The target is an HTH merR-type domain-containing protein from Vagococcus, possibly one domain of it: MKSISTGQLAKLFNLPKHTIRYYVDESLLVPHVNEINGYHEFVERDIYKLYQIVFLRNVGLSIETIKEVLLKDEVIPSLQDSVKNIDYQIAELIALKKTVTHILKANDEMKLGEIQFVEKEDRFLKIVSDEVAQNGAIDLLKAHELGYDHLDLFFFVIDKSLEETVYVLGEKEEYHKKLNRGIYACKNIEYLNDEQLESEIELFLKDPVLEISSQSEMIIYENIYSSLSFSEKEIMTLEVLLS

The starting design is a 94-residue minibinder: SRARRIVFLYFKSMGKRSKKLQEFKEAVKKGPIQLSSKFFEELAEELAEAKRKLRERGVEISAEELLEGVFEGVEIEVPEPLFRLLLRRIERLE

Predicted structure:
């Protein structure tokens, strides 16, 4: 093969002709110019150069960076940086997949009103300040301003003295309350109003088979992913650790 | 004990046909456990029936002896709260 045209080169790489012309304009490709007709002629060496350009583009380099990398022979350091960026993107996609899978699982397994016995690990909670949790309401803007994490999950814990404390998820290294690992009796309900919630709590605590102690803490929370699964329904979970 | 061994052999012979018992054993082995109260009621009904059939064969055992026998020799450990829940449901069916 002696030479090919711009159109033939574009077809070979499945690229638009204007992309090939752009690379020539930027001096990334330097074809021979036919003295008679002014057409560009691309030889085997030009095809290998375009291969390099396309490969570096596919790993995420801009045209300006490719030009600089090829001129300065910095291909290996640029490839090392590209691997790091690819690793970061993979981690982000894995996290996204976990979130979507959780939503799909909640949608498939959500059973309102039926008690489930669920094995749970230790959970570490941080107290929400009074500025955020006033009069039984959560001020999400204030919580964000004060730097609270995990704004998608608020725990309302009613202790044996019937005192309610509001928490968010904390960390094992820094927490105010630990919910011990074990088997929890869990009931998912649609929240309609406070009177209905109180009735659901009473019914749950008086279940004769559960044998719930008067000293047991009641845990109430809403998980935003569960609510997303049920389209406009506010879903709350009632939990008690089984002794 | 002799009672627990009799229960073990009974359920070993029936274990492949008892879908609820196998499902329970797998859930405990696989973890983390998530089982409905309806599932426990159905399992308790199945075990209470087995207890009645053993009585018909002259083997009188308590609900606790039944459960100890059912889980004897398995490679899994049933969490105590679940054991007690199942025990109470079987006893309520008597």
């Amino acid at each position: 093969m002696k030479s090919i045209s711009t159109g033939q080169l574009a077809k070979l790489f499945n690229l638009p002709k204007h992309t090939i012309r752009y690379y020539v304009d930027e001096s990334l490709l330097v074809p021979h110019v036919n003295e008679i007709n002014g057409y560009h002629e691309f030889v085997e060496r030009d095809i290998y150069k375009l291969y390099q350009i396309v490969f570096l583009r596919n790993v995420g380099l801009s045209i300006e960076t490719i030009k600089e990398v090829l001129l300065k022979d910095e291909v290996i350091p640029s490839l090392q940086d590209s691997v790091k960026n690819i690793d970061y993107q993979i981690a982000e996609l894995i996290a996204l997949k976990k979130t979507v899978t959780h939503i799909l699982k909640a949608n498939d397994e959500m059973k309102l009103g039926e008690i489930q016995f669920v094995e749970k690990e230790d959970r570490f909670l941080k107290i929400v300040s009074d500025e955020v949790a006033q009069n039984g309401a959560i001020d999400l803007l204030k919580a964000h301003e004060l730097g609270y994490d995990h704004l998608d999950l608020f725990f309302f814990v009613i202790d044996k003295s019937l005192e309610e404390t509001v928490y968010v998820l904390g960390e094992k290294e820094e927490y105010h309350k630990k919910l011990n690992r074990g088997i929890y009796a869990c009931k998912n309900i649609e929240y309609l109003n406070d009177e209905q919630l109180e009735s659901e709590i009473e019914l749950f605590l008086k279940d004769p088979v559960l044998e719930i102690s008067s000293q047991s803490e009641m845990i109430i929370y809403e998980n935003i992913y569960s609510s997303l699964s049920f389209s406009e329904k506010e879903i709350m979970t009632l939990e008690v650790l089984l002794s | 004990s002799r009672a627990r061994r009799i229960v073990f052999l009974y359920f070993k012979s029936m274990g492949k046909r008892s879908k609820k018992l196998q499902e329970f054993k797998e859930a405990v082995k696989k973890g983390p456990i998530q089982l409905s109260s309806k599932f426990f009621e159905e399992l308790a009904e199945e075990l209470a029936e087995a207890k009645r059939k053993l009585r018909e064969r002259g083997v009188e055992i308590s609900a606790e002896e039944l459960l100890e026998g059912v889980f004897e020799g398995v490679e899994i450990e049933v969490p105590e709260p679940l054991f007690r829940l199942l025990l109470r449901r079987i006893e309520r069916l008597e």

The site centres on a target strand, Q116 to E119, and the loop residues E114 and I115 before it. Binder residues 33 to 37 run alongside, making backbone hydrogen bonds to E119, F117 and I115, while F40 in the binder's third helix rests on F117. The binder's fifth helix covers a largely hydrophobic patch of F117, I183, V209 and L242, and its R88 forms a salt bridge with the target's E211.

All structures and outcomes here come from computation, not from binding measurements. Each mutant is compared with its parent, the best design up to that point. Residues numbered above 100 always belong to the target.

## L35V, P81R and R92K

For the L35V, P81R, R92K mutant, predicted binding is much worse, and no reliable complex emerges. In the parent, strand residue L35 pairs its backbone with F117, while in the fifth helix P81 sits against L242 and R92 only grazes P208 and V209. A long, charged arginine may fit poorly beside L242, but the three substitutions cannot be separated.

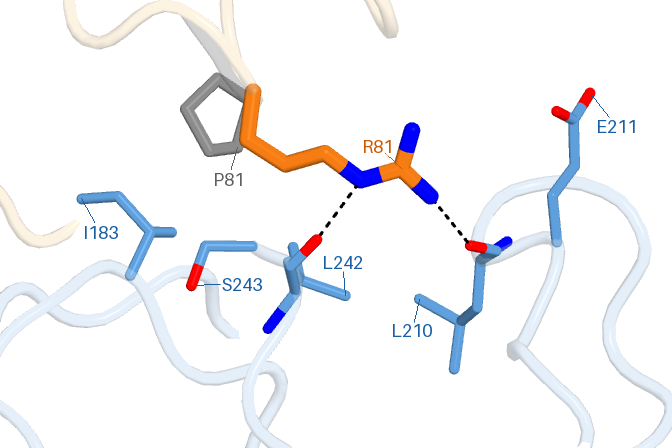
P81R near target I183, E211, L242 and S243, with the old side chain gray, the new one orange and target residues blue. In every panel, a dashed line is a polar contact in that particular model; a bond that most other predictions lack is treated as absent in the text.

## I33Y

Scoring of I33Y places it far below the parent in predicted binding. I33, in the loop leading into the binder's strand, hydrogen bonds to E119 through its backbone and also packs against it. With tyrosine there is no dependable pose. The larger ring may disturb the local packing that holds this backbone in place.

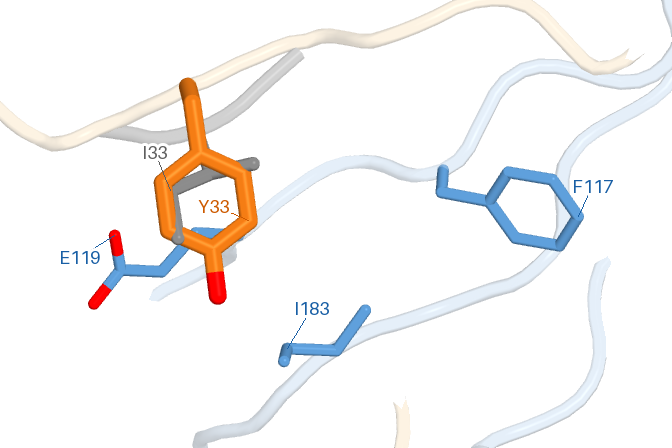
I33Y with target F117, E119 and I183.

## L35F

The L35F mutant is expected to bind about as tightly as the parent and is not kept. The backbone hydrogen bond to F117 survives, and nearby I33 picks up a contact with I183. Position 35 meets the target through its main chain, which probably explains why a somewhat larger hydrophobic side chain changes little.

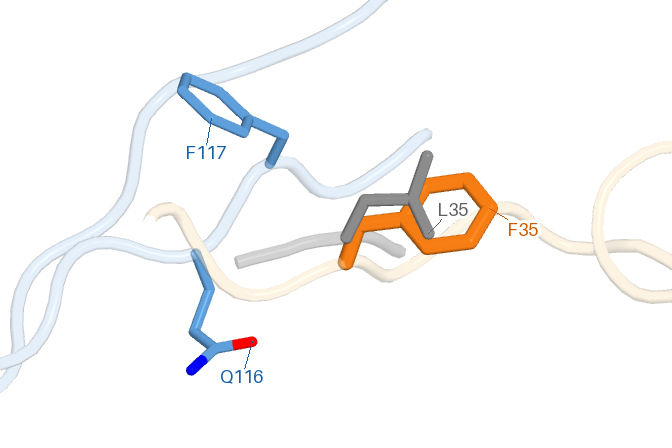
L35F beside target Q116 and F117.

## F40Y

With F40Y, the modelled interface binds worse. Tyrosine lies against F117 just as phenylalanine does, and the binder's P32 gains a contact with E119, so the contacts do not explain the drop. Perhaps the added hydroxyl is unwelcome in a greasy spot.

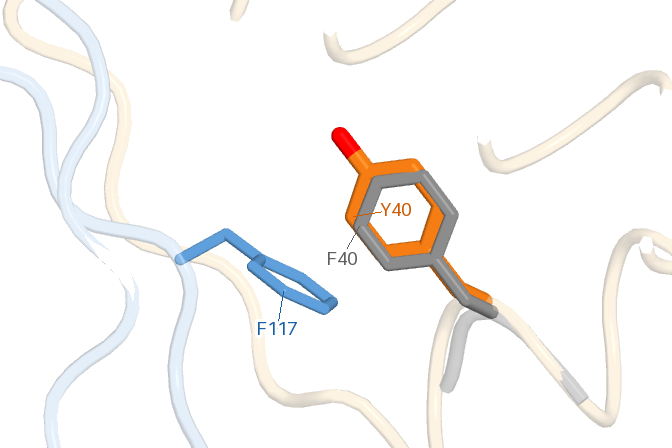
F40Y next to target F117.

## S36I, L82P and R84K

The combination of S36I, L82P and R84K ranks far below the parent in predicted binding, with no trustworthy pose. Isoleucine cannot make the side-chain hydrogen bond that S36, on the strand, offers E114. Proline removes the leucine that covers F117 and I183 and may distort the fifth helix. Either could be costly, whereas R84 has no steady target contact to lose.

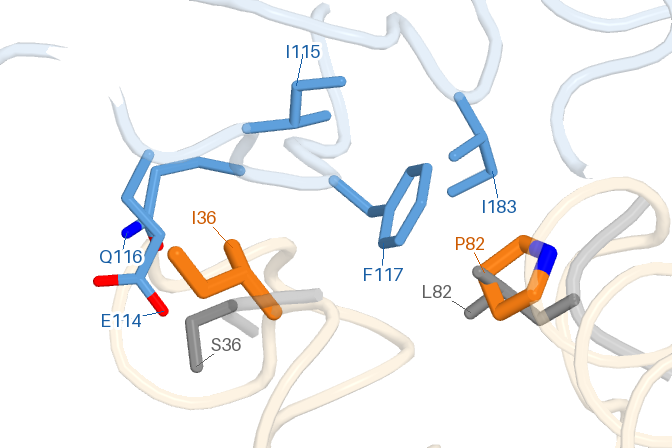
S36I and L82P laid onto the parent's pose, with target E114, I115, Q116, F117 and I183.

## P32I, L35E and R84I

The P32I, L35E, R84I mutant is predicted to bind far less tightly, and its placement on the target is uncertain. Loop residue P32 only brushes E119 in the parent, and R84 makes no lasting contact. My suspicion falls on L35E, which puts a charge in the strand that pairs with F117, though losing the rigidity of P32 could matter too.

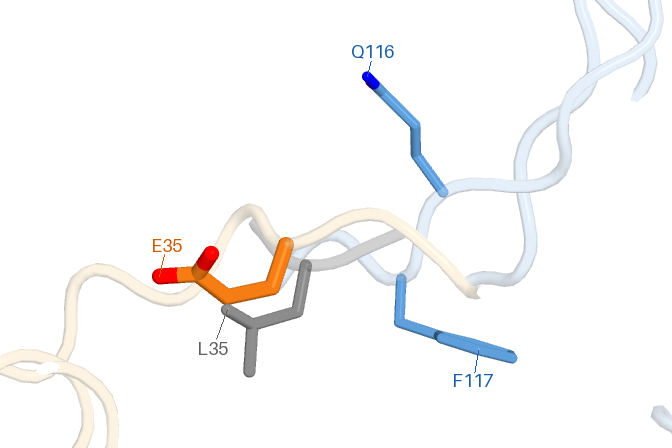
L35E beside target Q116 and F117.

## R84S

For R84S, computed binding is essentially unchanged, and the parent stays. Neither arginine nor serine holds a steady contact with the target. Although it lies in the helix that covers the hydrophobic patch, this position seems to contribute little.

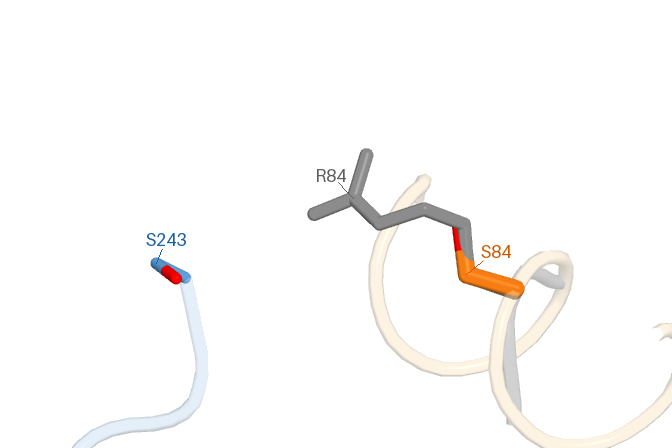
R84S with target S243.

## K38S

Scoring puts K38S above the parent in predicted binding, and it becomes the new parent. K38, near the start of the third helix, hardly reaches E114, whereas serine hydrogen bonds to it through both backbone and side chain. A short hydroxyl beside a backbone amide appears to hold this glutamate better than a flexible lysine does, despite the lysine's favorable charge. Elsewhere P81 gains a contact with S243, while S36 gives up its hydrogen bond to E114 and S37 its packing on F117.

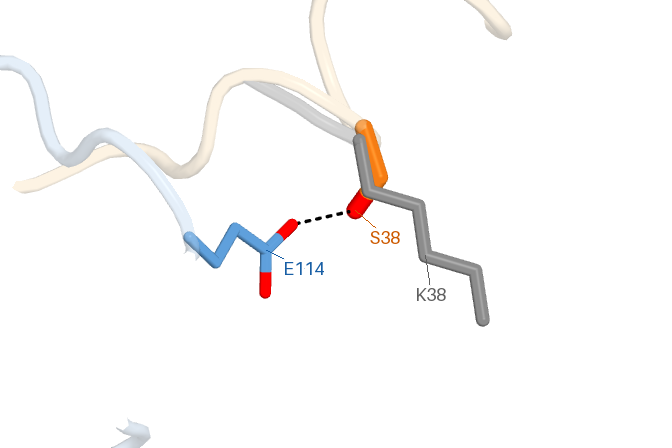
K38S with target E114.

## L85P

The L85P mutant is expected to bind much less tightly than the parent. L85, in the fifth helix, spans F117 and V209, but proline reaches only F117. R88 also loses a hydrogen bond to the V209 backbone, and P81 shifts from S243 toward I183. The likely cost is a looser hold on the V209 loop, with nothing else changed to make up for it.

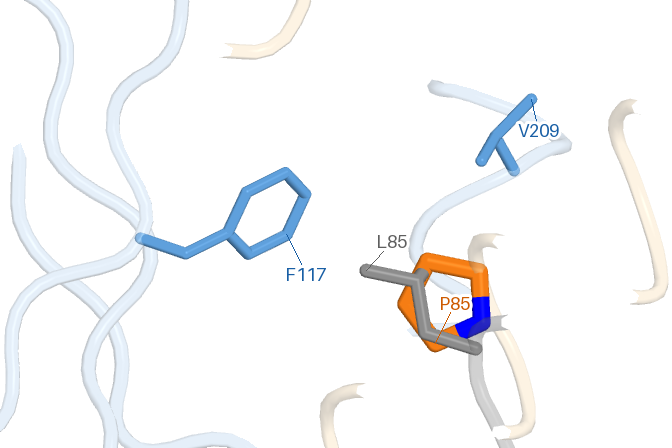
L85P with target F117 and V209.

## I33S

For I33S, predicted binding is far worse, and the complex cannot be placed with confidence. Serine could in principle make the same backbone hydrogen bonds to E119, but it offers little to pack with. Since both a small polar residue and a large aromatic one fare badly here, I infer that isoleucine's size and shape help position the loop.

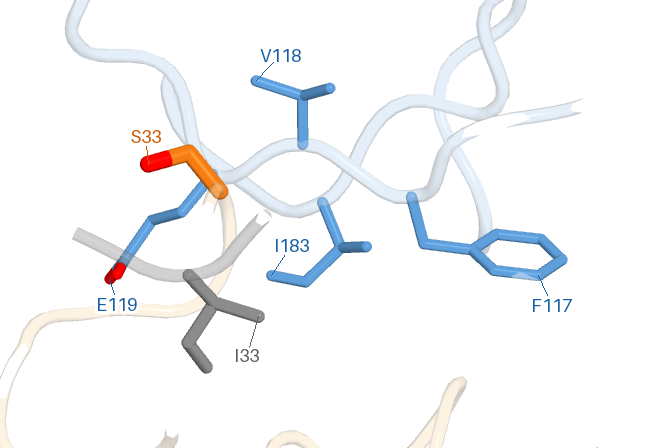
I33S laid onto the parent's pose, with target F117, V118, E119 and I183.

## F40M

F40M comes out level with the parent in predicted binding and is not adopted. Methionine keeps the packing against F117, while P81 loses its contact with S243. Read alongside F40Y, this suggests that position 40 needs a nonpolar side chain but not necessarily a ring.

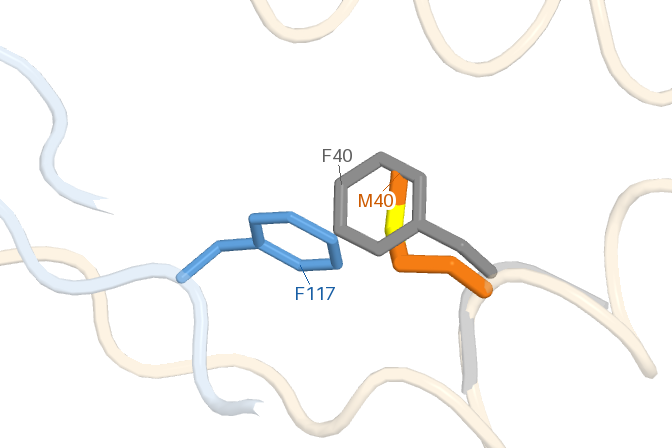
F40M next to target F117.

## Q34E, P81E and L82K

The Q34E, P81E, L82K mutant is computed to bind far more weakly, with no convincing pose. In the parent, strand residue Q34 lies on V118, P81 on L242 and S243, and L82 on F117 and I183. Each substitution brings a charge to a mostly nonpolar contact, and E34 may also be repelled by the target's E119. Burying these charges is a plausible penalty, though their individual shares are unknown.

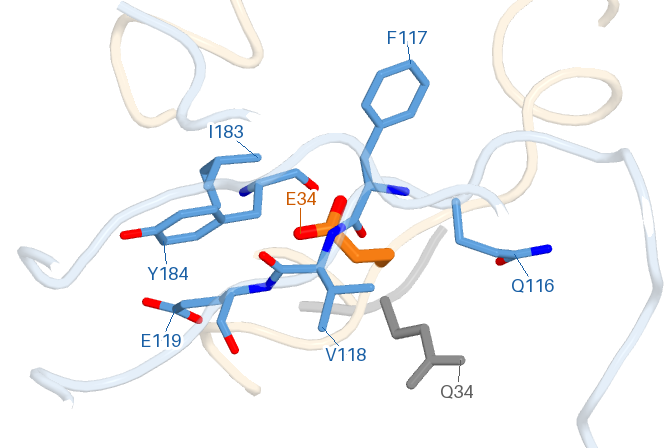
Q34E laid onto the parent's pose, with target Q116 to E119, I183 and Y184.

## P81A, L85P and R89Y

With P81A, L85P and R89Y together, the interface is predicted to bind better, and all three are carried forward. In the fifth helix, A81 touches I183 and L242, where proline touched L242 and S243. P85 again reaches only F117, but Y89 packs on both F117 and V209, where arginine met only V209. R88 trades its hydrogen bond to V209 for packing, and P32 and S37 add contacts with E119 and I115.

L85P alone was strongly unfavorable, so its neighbors evidently matter. Tyrosine may restore the bridge that leucine made between F117 and V209, and removing P81 may help the helix accommodate a proline one turn later. Neither idea is tested separately.

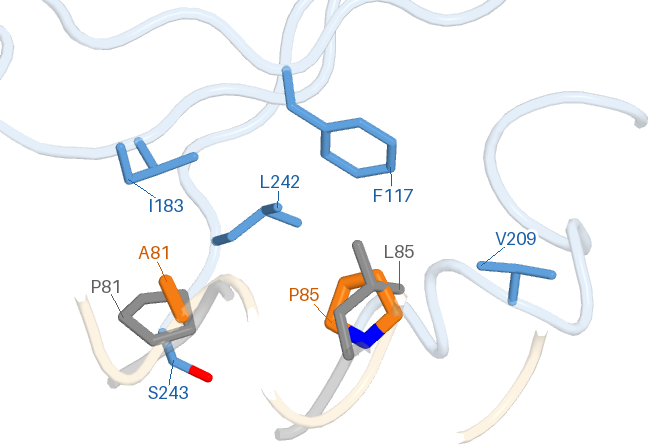
P81A and L85P with target F117, I183, V209, L242 and S243.

## L35W

Scoring of L35W places its predicted binding below the parent's. The backbone hydrogen bond to F117 remains, and the contacts offer no explanation. Phenylalanine was tolerated in an earlier parent, so tryptophan may simply exceed the room available.

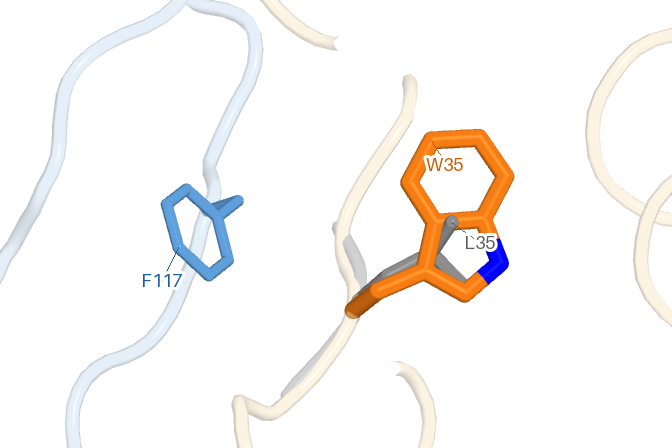
L35W beside target F117.

## L35E, A81V and L82F

The L35E, A81V, L82F mutant is expected to bind far less tightly and finds no reliable pose. Valine and phenylalanine add bulk where A81 and L82 already fit against I183, L242 and F117, and glutamate again puts a charge in the pairing strand. Both mutants containing L35E fare badly, which is suggestive, but crowding in the helix could also be responsible.

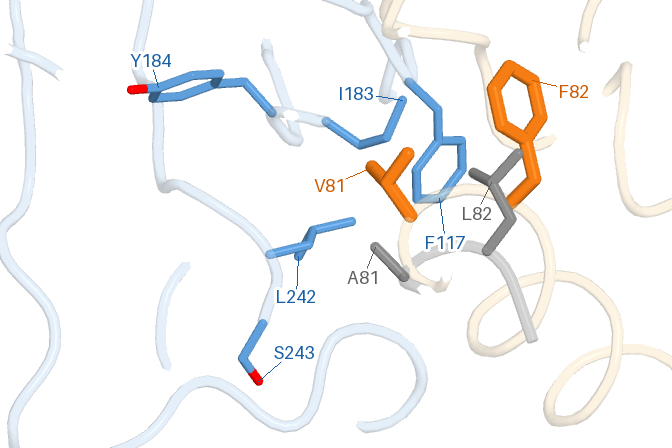
A81V and L82F laid onto the parent's pose, with target F117, I183, Y184, L242 and S243.

## Q34F, L35S and S37T

For Q34F, L35S and S37T, modelled binding is much worse. Q34 had hydrogen bonded to K105 and packed on V118, whereas F34 lies against E119 and I183 and bonds to the F117 backbone. S35 keeps its pairing with F117. T37 keeps its pairing with I115 and touches F117, but loses serine's side-chain hydrogen bond. P32 takes over the E119 pairing from I33, and S38 loses its backbone bond to E114. The strand appears to have slipped partly out of register, though no single substitution can be blamed.

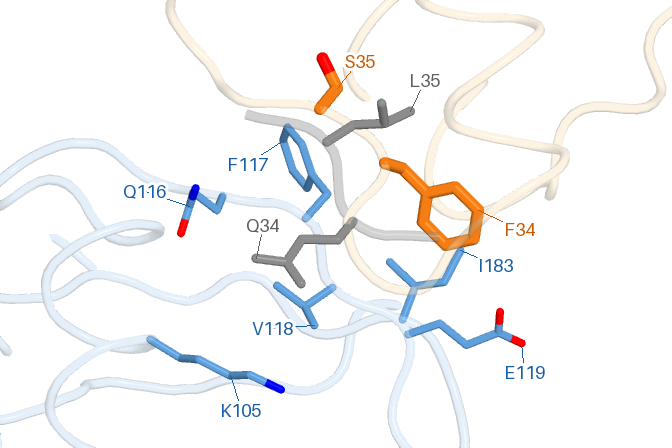
Q34F and L35S with target K105, Q116 to E119 and I183.

## E23K, S37Q and F40M

The E23K, S37Q, F40M mutant ranks above the parent in predicted binding, and all three substitutions are kept. At the start of the third helix, Q37 preserves serine's hydrogen bonds and packing with I115 and adds packing on E114. M40 still rests on F117, while R92 loses contact with V209. F40M was neutral earlier, so the longer reach of Q37 is an attractive explanation. However, K23 in the second helix, although it makes no steady target contact, could help through its charge reversal near an acidic site.

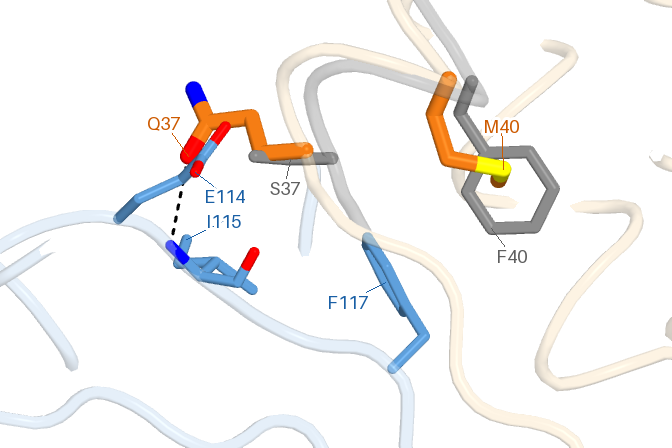
S37Q and F40M with target E114, I115 and F117.

## The resulting design and what the target favors

The best design carries E23K, S37Q, K38S, F40M, P81A, L85P and R89Y. It has a confidently modelled interface and is predicted to bind far better than the starting design.

Its sequence is: SRARRIVFLYFKSMGKRSKKLQKFKEAVKKGPIQLSQSFMEELAEELAEAKRKLRERGVEISAEELLEGVFEGVEIEVPEALFRPLLRYIERLE

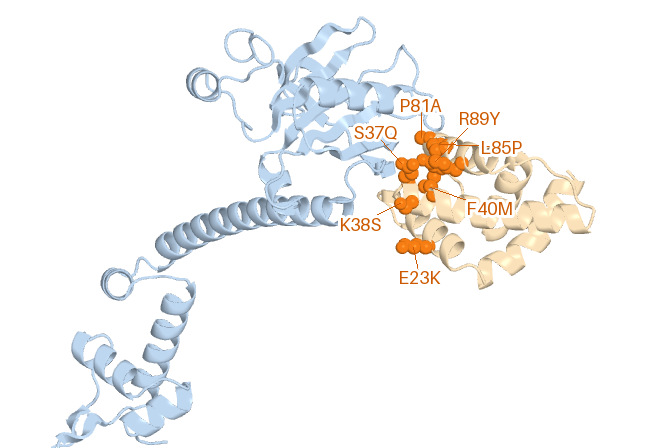
The final complex, with the target pale blue, the binder pale orange and side chains that differ from the start shown as orange spheres.

The predictions favor a binder whose backbone stays in register with the target's strand, with position 33 against E119, 35 against F117 and 37 against I115. They favor isoleucine at 33 and leucine or phenylalanine at 35. At the E114 end, serine at 38 supplies useful hydrogen bonds, and glutamine at 37 is compatible with extra packing.

The target's F117 is the hydrophobic centre, covered by binder positions 40, 82, 85 and 89. The models prefer phenylalanine or methionine at 40 and retain leucine at 82, with P79 and a small residue at 81 covering I183 and L242. A side chain spanning F117 and V209 appears valuable, whether leucine at 85 or tyrosine at 89. R88 keeps its salt bridge to E211, though it is never varied, and position 84 tolerates serine.

The predictions argue against tyrosine or serine at 33, tryptophan at 35, tyrosine at 40, and proline at 85 without accompanying changes in that helix. Charges at 34, 35, 81 and 82 also look unfavorable, although that evidence comes only from combined substitutions.